# A nanobody against a ribosomal protein acetyltransferase

The starting design is a 125-residue nanobody that sits across a helix and a neighbouring strand of its target, the [ribosomal protein bS18]-alanine N-acetyltransferase from Oscillospiraceae. All structures and outcomes here come from computational prediction, and none has been tested experimentally.

Target sequence: MNKKITVIPMERRHIKEVAQLEALCFSKPWSEQGLLSELVNGTAHFFVAQNEGETIGYIGMHIVCDEAYIANLAVHPGHRKKGVGRTLLHMAQGFALGMGAKFLSLEVRQSNQPAISLYRSEGFKTAGRRKGFYTQPKEDALILTLLFD

Starting design: EVQLVESGGGLVQPGGSLRLSCAASGVTARIVMMGWFRQAPGKGREFVATHFELGGLSRTNYADSVKGRFTISRDNAGNSVYLQMNSLRAEDTAVYYCLFFLYDPSVDSIFSFYWGQGTQVTVSS

A model of the two together, with the target as the first chain:
């Protein structure tokens, strides 16, 4: 589609669209209630990507002291491979660095080669593995970490 | 081409003050974060102070070691960032780097980092 990707902080008014996006992207989507709980969480920092007012992706992270963790990253299936995921990831990197984090870390399904390729192209490196971390289907997670030296 | 030039470093006695400046040139994109990091000899680069501004979010952050002594600020046009350093201590001795984080939705790499080359601050009797 069009390359006018706008990134802004997630607010309550985005929750319905983000919940719909979750349902499109994941077998175990976060509910509206779960997303609302994250917005009031003092360590949570969530951002939406929009195209002409439509929410086409989002990223959520937690920052505690000098540690940053991506909680979730979703891109609308109709907007994939158009740089939305990389844009949201760059936003998260900049925000985490600006909050004084020493690293940004995440879990990803070991079978998710497109996401793994994106993260590695951005300098994330394998830091570990969590056996059986995911369900439906059951699958190991890779832990990928970007150091901000 | 974006270029960042730091200035204002130098030699100062403990308890003294310095004001660092970082001027950006070649910026055609929105600046969503400006900040200062420092690196002492033999140590890693350390977060000092940042100001982040995007979509109504405005946040200024300081490392615990500089809170109350250092103040980050910017000019009206937003292309320069400053660091007022007061009550300087020997442990503030480092090369200070500025950092800009730019947002340009018209290019493939919508968010980009830019670092300056550094300015030396030495706090010594």
């Amino acid at each position: 589609m069009n390359k006018k990707i706008t990134v802004i902080p997630m607010e309550r008014r985005h929750i319905k669209e983000v919940a719909q996006l979750e349902a499109l992207c994941f077998s175990k989507p976060w509910s509206e209630q779960g997303l609302l709980s994250e917005l009031v969480n003092g360590t949570a920092h969530f951002f939406v990507a929009q195209n002409e007012g439509e929410t086409i992706g989002y990223i959520g992270m937690h920052i505690v002291c000098d540690e940053a963790y991506i909680a979730n990253l979703a891109v609308h299936p109709g907007h994939r491979k158009k740089g939305v995921g990389r844009t949201l990831l760059h936003m998260a990197q900049g925000f985490a660095l600006g909050m004084g984090a020493k690293f940004l870390s995440l879990e990803v399904r070991q079978s998710n080669q497109p996401a793994i390729s994106l993260y590695r192209s951005e300098g994330f490196k394998t830091a570990g593995r969590r056996k059986g971390f995911y369900t439906q289907p059951k699958e190991d997670a890779l832990i990928l970490t970007l150091l901000f030296d | 081409e974006v270029q960042l030039v730091e200035s204002g470093g130098g030699l100062v006695q403990p308890g003294g003050s310095l004001r660092l400046s970082c001027a950006a040139s070649g910026v055609t994109a929105r600046i969503v974060m400006m900040g200062w990091f420092r690196q002492a000899p033999g140590k890693g680069r350390e977060f000092v102070a940042t100001h982040f501004e995007l979509g109504g979010l405005s946040r200024t952050n300081y490392a615990d070691s500089v809170k109350g002594r250092f103040t980050i600020s910017r000019d009206n046009a937003g292309n320069s960032v400053y660091l007022q350093m007061n009550s300087l201590r020997a442990e503030d001795t480092a090369v200070y780097y500025c950092l800009f984080f730019l947002y340009d939705p018209s290019v493939d790499s919508i968010f980009s980092f830019y670092w300056g080359q550094g300015t030396q601050v030495t706090v010594s009797s």

Numbering runs sequentially along each chain and follows no antibody scheme. The nanobody's CDR3 residues Phe101, Phe111 and Phe113 cover much of the target helix, which includes Thr87 to Met99, while its Tyr103 hydrogen-bonds to the backbone of target Ile5. From CDR2, Phe52, Leu54 and Leu57 reach the helix and adjacent strands, and Thr50 bonds to the backbone of target Gly98. Each variant is compared with the incumbent, the best design so far.

## D108E + F113N

With D108E + F113N, the nanobody is predicted to bind more weakly. In CDR3, Phe113 lies against target Gln93, Gly94 and Leu97, whereas the small, polar asparagine only grazes Leu97. Glu108 gives up the aspartate's faint contact with target Lys3. Lost aromatic cover on the helix is the likelier cause.

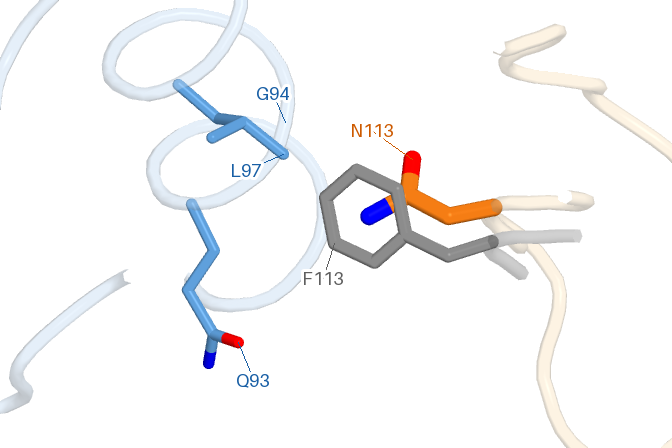
F113N beside target Gln93, Gly94 and Leu97, with the old side chain gray, the new one orange and target residues blue. Dashes in these pictures mark polar contacts in a single prediction; the text follows the consensus of the predictions, so the two can differ.

## T50R + F101M + Y103H

The T50R + F101M + Y103H variant is predicted to bind far more weakly. It has no reliable placement, so its contacts cannot be read. Arginine may be too long for Thr50's place against target Gly98, but the variant also removes Phe101's ring from target Gly94 and the tyrosine that bonds to target Ile5.

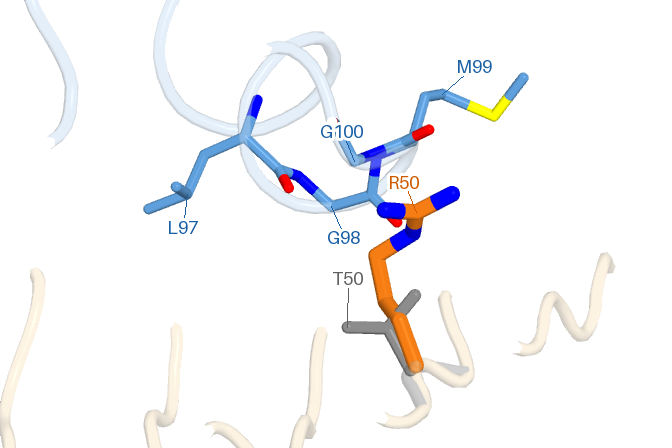
T50R near target Leu97 to Gly100, with the variant laid onto the earlier design's pose.

## Y103T + F111T

Y103T + F111T is predicted to bind much more weakly. Phe111 spans target Val7, Thr87, His90 and Met91, but threonine holds no lasting contact. Thr103 loses the bond to target Ile5 and merely brushes Met91, and the nanobody's Ile110 also lets go. Threonine seems too short to replace these rings.

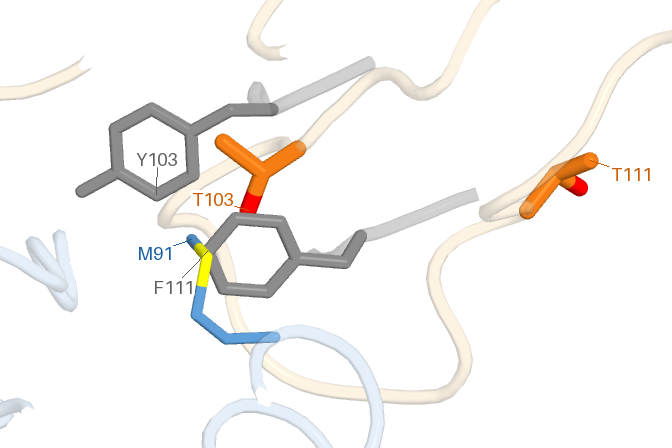
F111T and Y103T with target Met91, the old binder laid onto the new pose.

## F101Y + F111L + F113I

Together, F101Y + F111L + F113I are predicted to make the nanobody bind far more weakly. Tyr101 stays on target Gly94 and adds a hydrogen bond to the His90 backbone. However, Leu111 keeps target His90 and Met91 while losing Val7 and Thr87, and Ile113 hardly reaches Leu97. Branched aliphatic side chains appear to cover this surface less fully than flat rings.

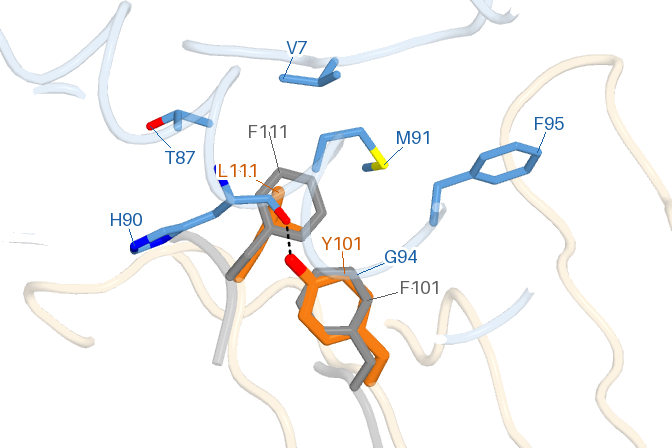
F111L and F101Y among target Val7, Thr87, His90, Met91, Gly94 and Phe95.

## M33I + G55A + S109T

Predicted binding is about the same with M33I + G55A + S109T. In CDR1, Ile33 keeps methionine's contact with target Gly98 and adds Gly94. Ala55 in CDR2 settles against target Ile8, while Thr109 in CDR3 loses serine's slight touch on His90. The added contacts bring no clear advantage, and the starting design stays.

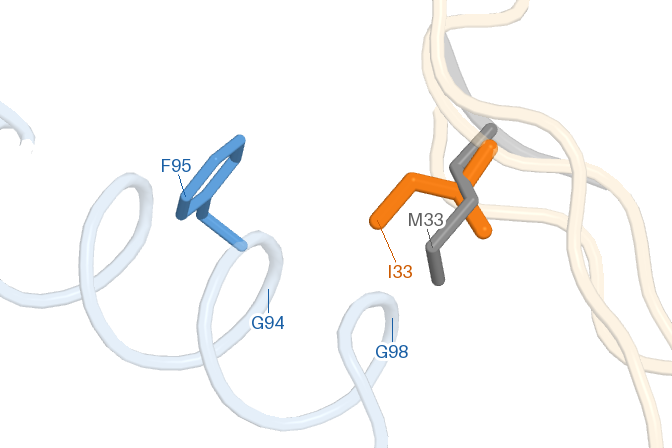
M33I beside target Gly94, Phe95 and Gly98.

## R59W + Y103L

R59W + Y103L is predicted to bind more weakly. In CDR2, tryptophan trades Arg59's contact with target Met99 for Phe95, which the nanobody's Leu57 no longer meets. Leu103 has no hydroxyl to offer the target Ile5 backbone and finds no stable partner. Either change could account for the decline.

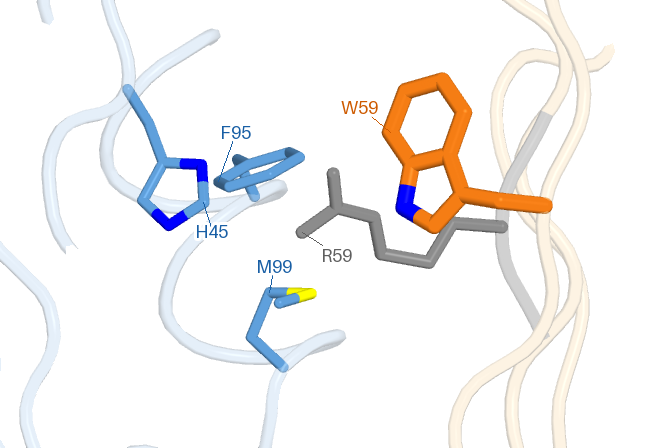
R59W near target His45, Phe95 and Met99.

## G55L + F101N + F111M

The nanobody carrying G55L + F101N + F111M is predicted to bind far more weakly, with no dependable pose. Two rings leave the target helix, and a bulky side chain appears where Gly55 skimmed target Ile8 and Pro9. Lost packing and crowding are both possible causes.

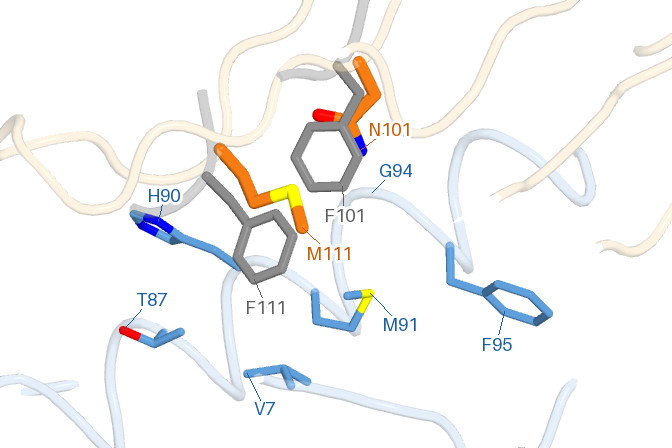
F111M and F101N with target Val7, Thr87, His90, Met91, Gly94 and Phe95.

## F52W + L57I + F101I

F52W + L57I + F101I is also predicted to bind much more weakly, and its position on the target is uncertain. In the incumbent, Phe52 meets target Met91 and Phe95, Leu57 meets target Pro9, Phe47 and Phe95, and Phe101 covers target Gly94. All three replacements are hydrophobic, which suggests that shape matters here too.

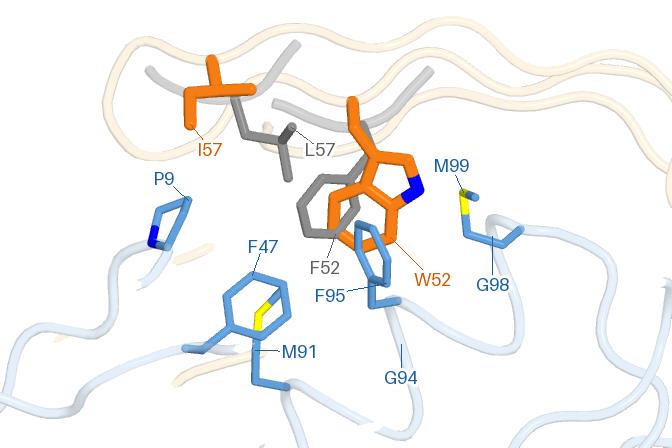
F52W and L57I with target Pro9, Phe47, Met91, Gly94, Phe95, Gly98 and Met99.

## F52W + Y103V

Predicted binding is far weaker for F52W + Y103V, again without a trustworthy pose. Tryptophan may crowd the space beside target Met91 and Phe95, and valine cannot make tyrosine's side-chain bond to target Ile5. The two effects cannot be separated.

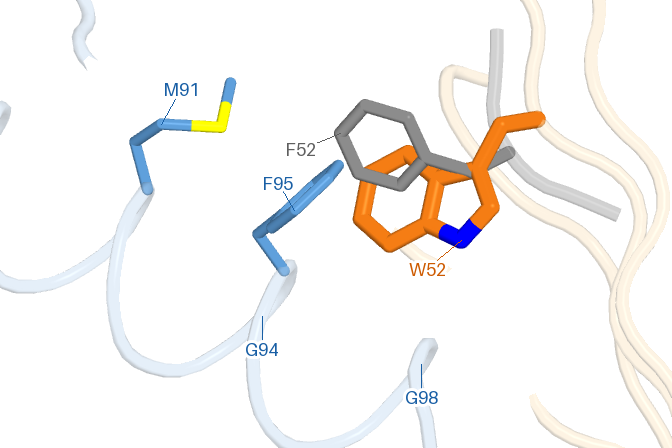
F52W near target Met91, Gly94, Phe95 and Gly98.

## P105A + S109G

P105A + S109G is predicted to bind more tightly and becomes the incumbent. Where Ser109 only brushed target His90, Gly109 forms a hydrogen bond from its backbone to target Thr87. Ala105, like the proline, merely skims the target's N-terminal loop, and the nanobody's Ile110 loses target Ile5 and Thr87. Glycine's freedom may let CDR3 adopt a better path, although the alanine could also contribute.

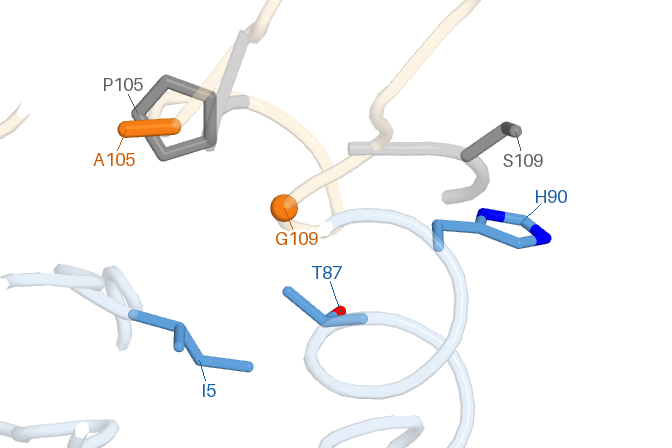
P105A and S109G near target Ile5, Thr87 and His90.

## A105P + V107N + D108N

Adding A105P + V107N + D108N gives a variant predicted to bind more tightly still, and it is carried forward. Val107 had no regular partner, but Asn107 hydrogen-bonds to target Asn2. Asp108 only grazed the target, whereas Asn108 bonds to its Asn2 and to the Lys3 backbone, and uses its own backbone to engage Lys3 and Thr87. The restored Pro105 pairs backbone to backbone with target Ile5, and Tyr103 now also bonds to the backbone of target Val7 and rests against that residue.

Asparagine's amide can donate as well as accept hydrogen bonds, which plausibly suits this exposed backbone. Pro105 lacked its bond in the starting design, so the loop's residues appear to act together.

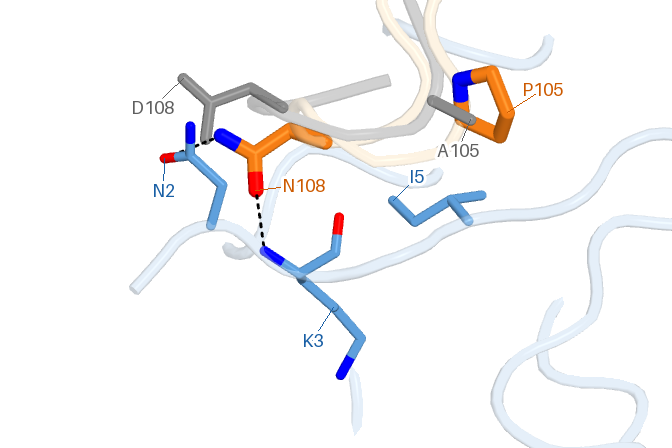
D108N and A105P beside target Asn2, Lys3 and Ile5.

## S106T + N108L + G109F

S106T + N108L + G109F is predicted to bind far more weakly. Leu108 forfeits all of the asparagine's hydrogen bonds, the nanobody's Pro105 parts from target Ile5, and Thr106 remains peripheral. Phe109 keeps the backbone bond to target Thr87 and adds packing against Gly83 and Arg86, apparently too little to replace the polar network.

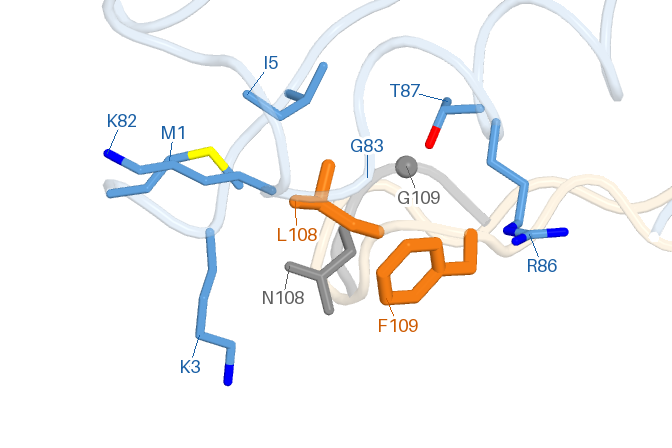
N108L and G109F with target Met1, Lys3, Ile5, Lys82, Gly83, Arg86 and Thr87.

## L99V + N108Y + F113Y

With L99V + N108Y + F113Y, predicted binding is weaker. Tyr108 retains the backbone's bonds to target Lys3 and Thr87 and lies against Lys3, Ile5, Lys82 and Val84, but the amide's bonds are gone. Tyr113 loses target Gln93, and Val99 in CDR3 drops a marginal contact with target Leu97. The extra packing does not seem to offset these losses.

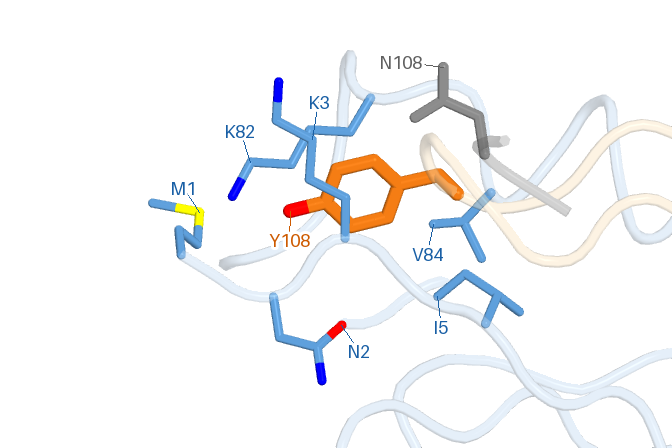
N108Y among target Met1, Asn2, Lys3, Ile5, Lys82 and Val84.

## F52W + F101Y

The F52W + F101Y variant is predicted to bind much more weakly. Trp52 spreads from target Phe95 onto Met91 and Gly94, while Tyr101 bonds to the target His90 backbone but leaves Met91. Elsewhere, the nanobody's Met33 loses target Gly98, its Leu57 loses target Phe47, and its Tyr103 loses the bond to target Val7. The larger side chains may gain local contacts by disturbing the wider fit.

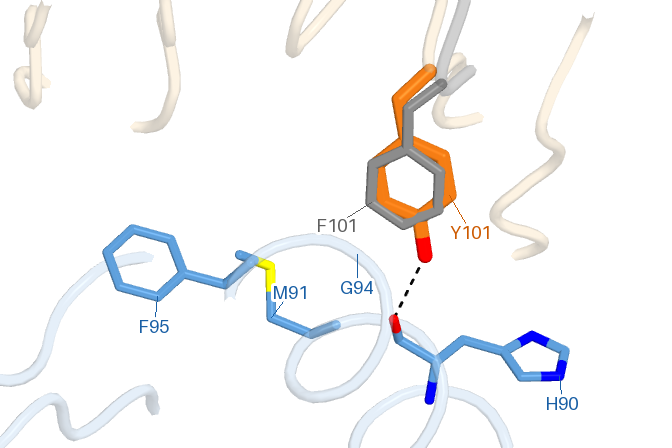
F101Y beside target His90, Met91, Gly94 and Phe95.

## F52Y + F101I + N108Q

F52Y + F101I + N108Q is predicted to bind far more weakly, and the pose shifts. Tyr52 still meets target Phe95, but Ile101 keeps only Gly94, losing Met91. Gln108 offers the same amide one carbon farther out, yet forms none of asparagine's bonds. Side-chain length may matter, though the shift could itself break those bonds.

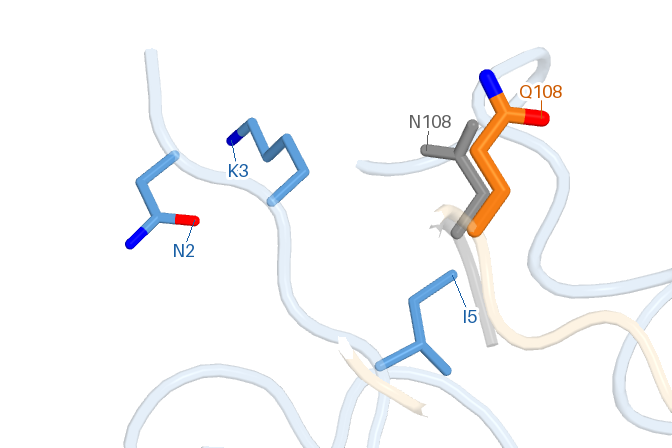
N108Q near target Asn2, Lys3 and Ile5.

## P105S + N107R + S112E

Weaker binding is predicted for P105S + N107R + S112E. Ser105 loses the backbone pairing with target Ile5, Arg107 only brushes target Asn2, and the nanobody's Tyr103 no longer bonds to target Val7. Position 112 has no lasting contact before or after. Proline's rigidity and asparagine's short reach may help keep CDR3 aligned.

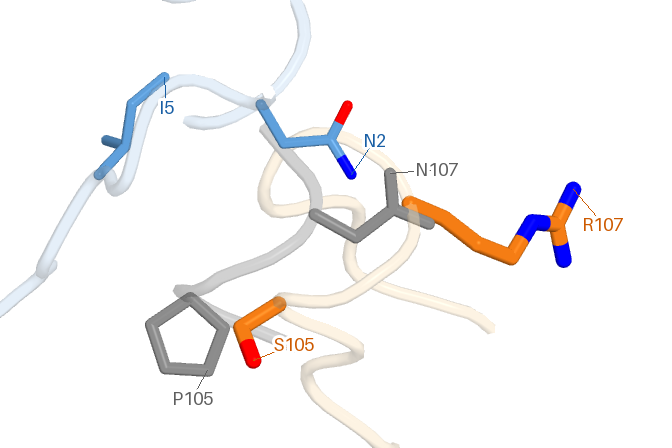
P105S and N107R near target Asn2 and Ile5.

## Y103L + S106N + F113Y

Y103L + S106N + F113Y is predicted to bind far more weakly. Leu103 abandons tyrosine's bonds to target Ile5 and Val7, and the nanobody's Pro105 also releases Ile5. Asn106 loses serine's light contacts, and Tyr113 again misses target Gln93. Removing Tyr103 probably matters most, although no variant tests it alone.

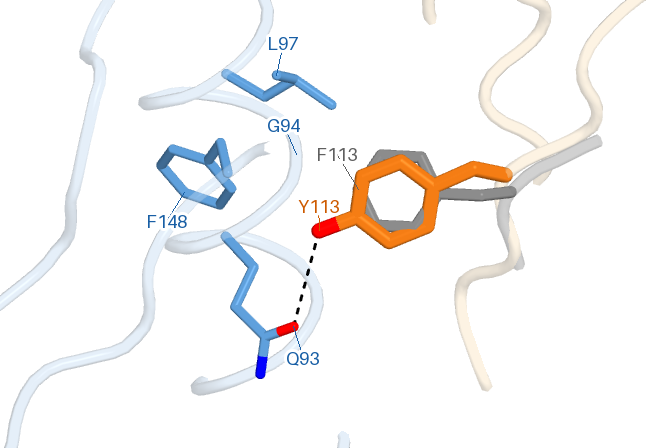
F113Y with target Gln93, Gly94, Leu97 and Phe148.

## The resulting design

The best design overall is the starting nanobody with V107N + D108N + S109G, position 105 having returned to proline. It is predicted to bind far more tightly than the start, with a confidently modelled interface.

Final sequence: EVQLVESGGGLVQPGGSLRLSCAASGVTARIVMMGWFRQAPGKGREFVATHFELGGLSRTNYADSVKGRFTISRDNAGNSVYLQMNSLRAEDTAVYYCLFFLYDPSNNGIFSFYWGQGTQVTVSS

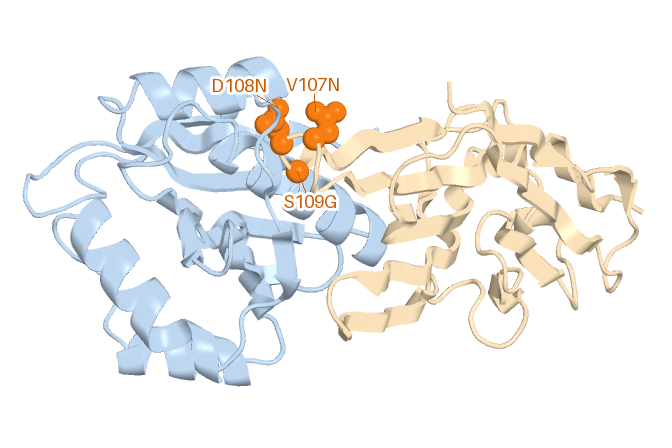
The final complex, with the target pale blue, the nanobody pale orange and side chains that differ from the start as orange spheres.

## What this target wants

On the target helix, the predictions favor phenylalanine at nanobody positions 52, 101, 111 and 113. Flat, nonpolar rings suit a face formed by target Met91, Phe95 and Leu97 around Gly94, which has no side chain to keep them away. Nanobody Thr50 at target Gly98 and Leu57 near target Pro9 complete the fit.

Along the target's N-terminal loop and strand, the predictions favor well-placed hydrogen bonds, from a CDR3 with Tyr103, a rigid Pro105, short amides at 107 and 108, and a flexible Gly109.

They argue against shrinking or enlarging the four phenylalanines, removing Tyr103, or exchanging the asparagines for longer or hydrophobic side chains, even when new contacts appear. Because every variant combines mutations, these preferences are inferences from recurring patterns.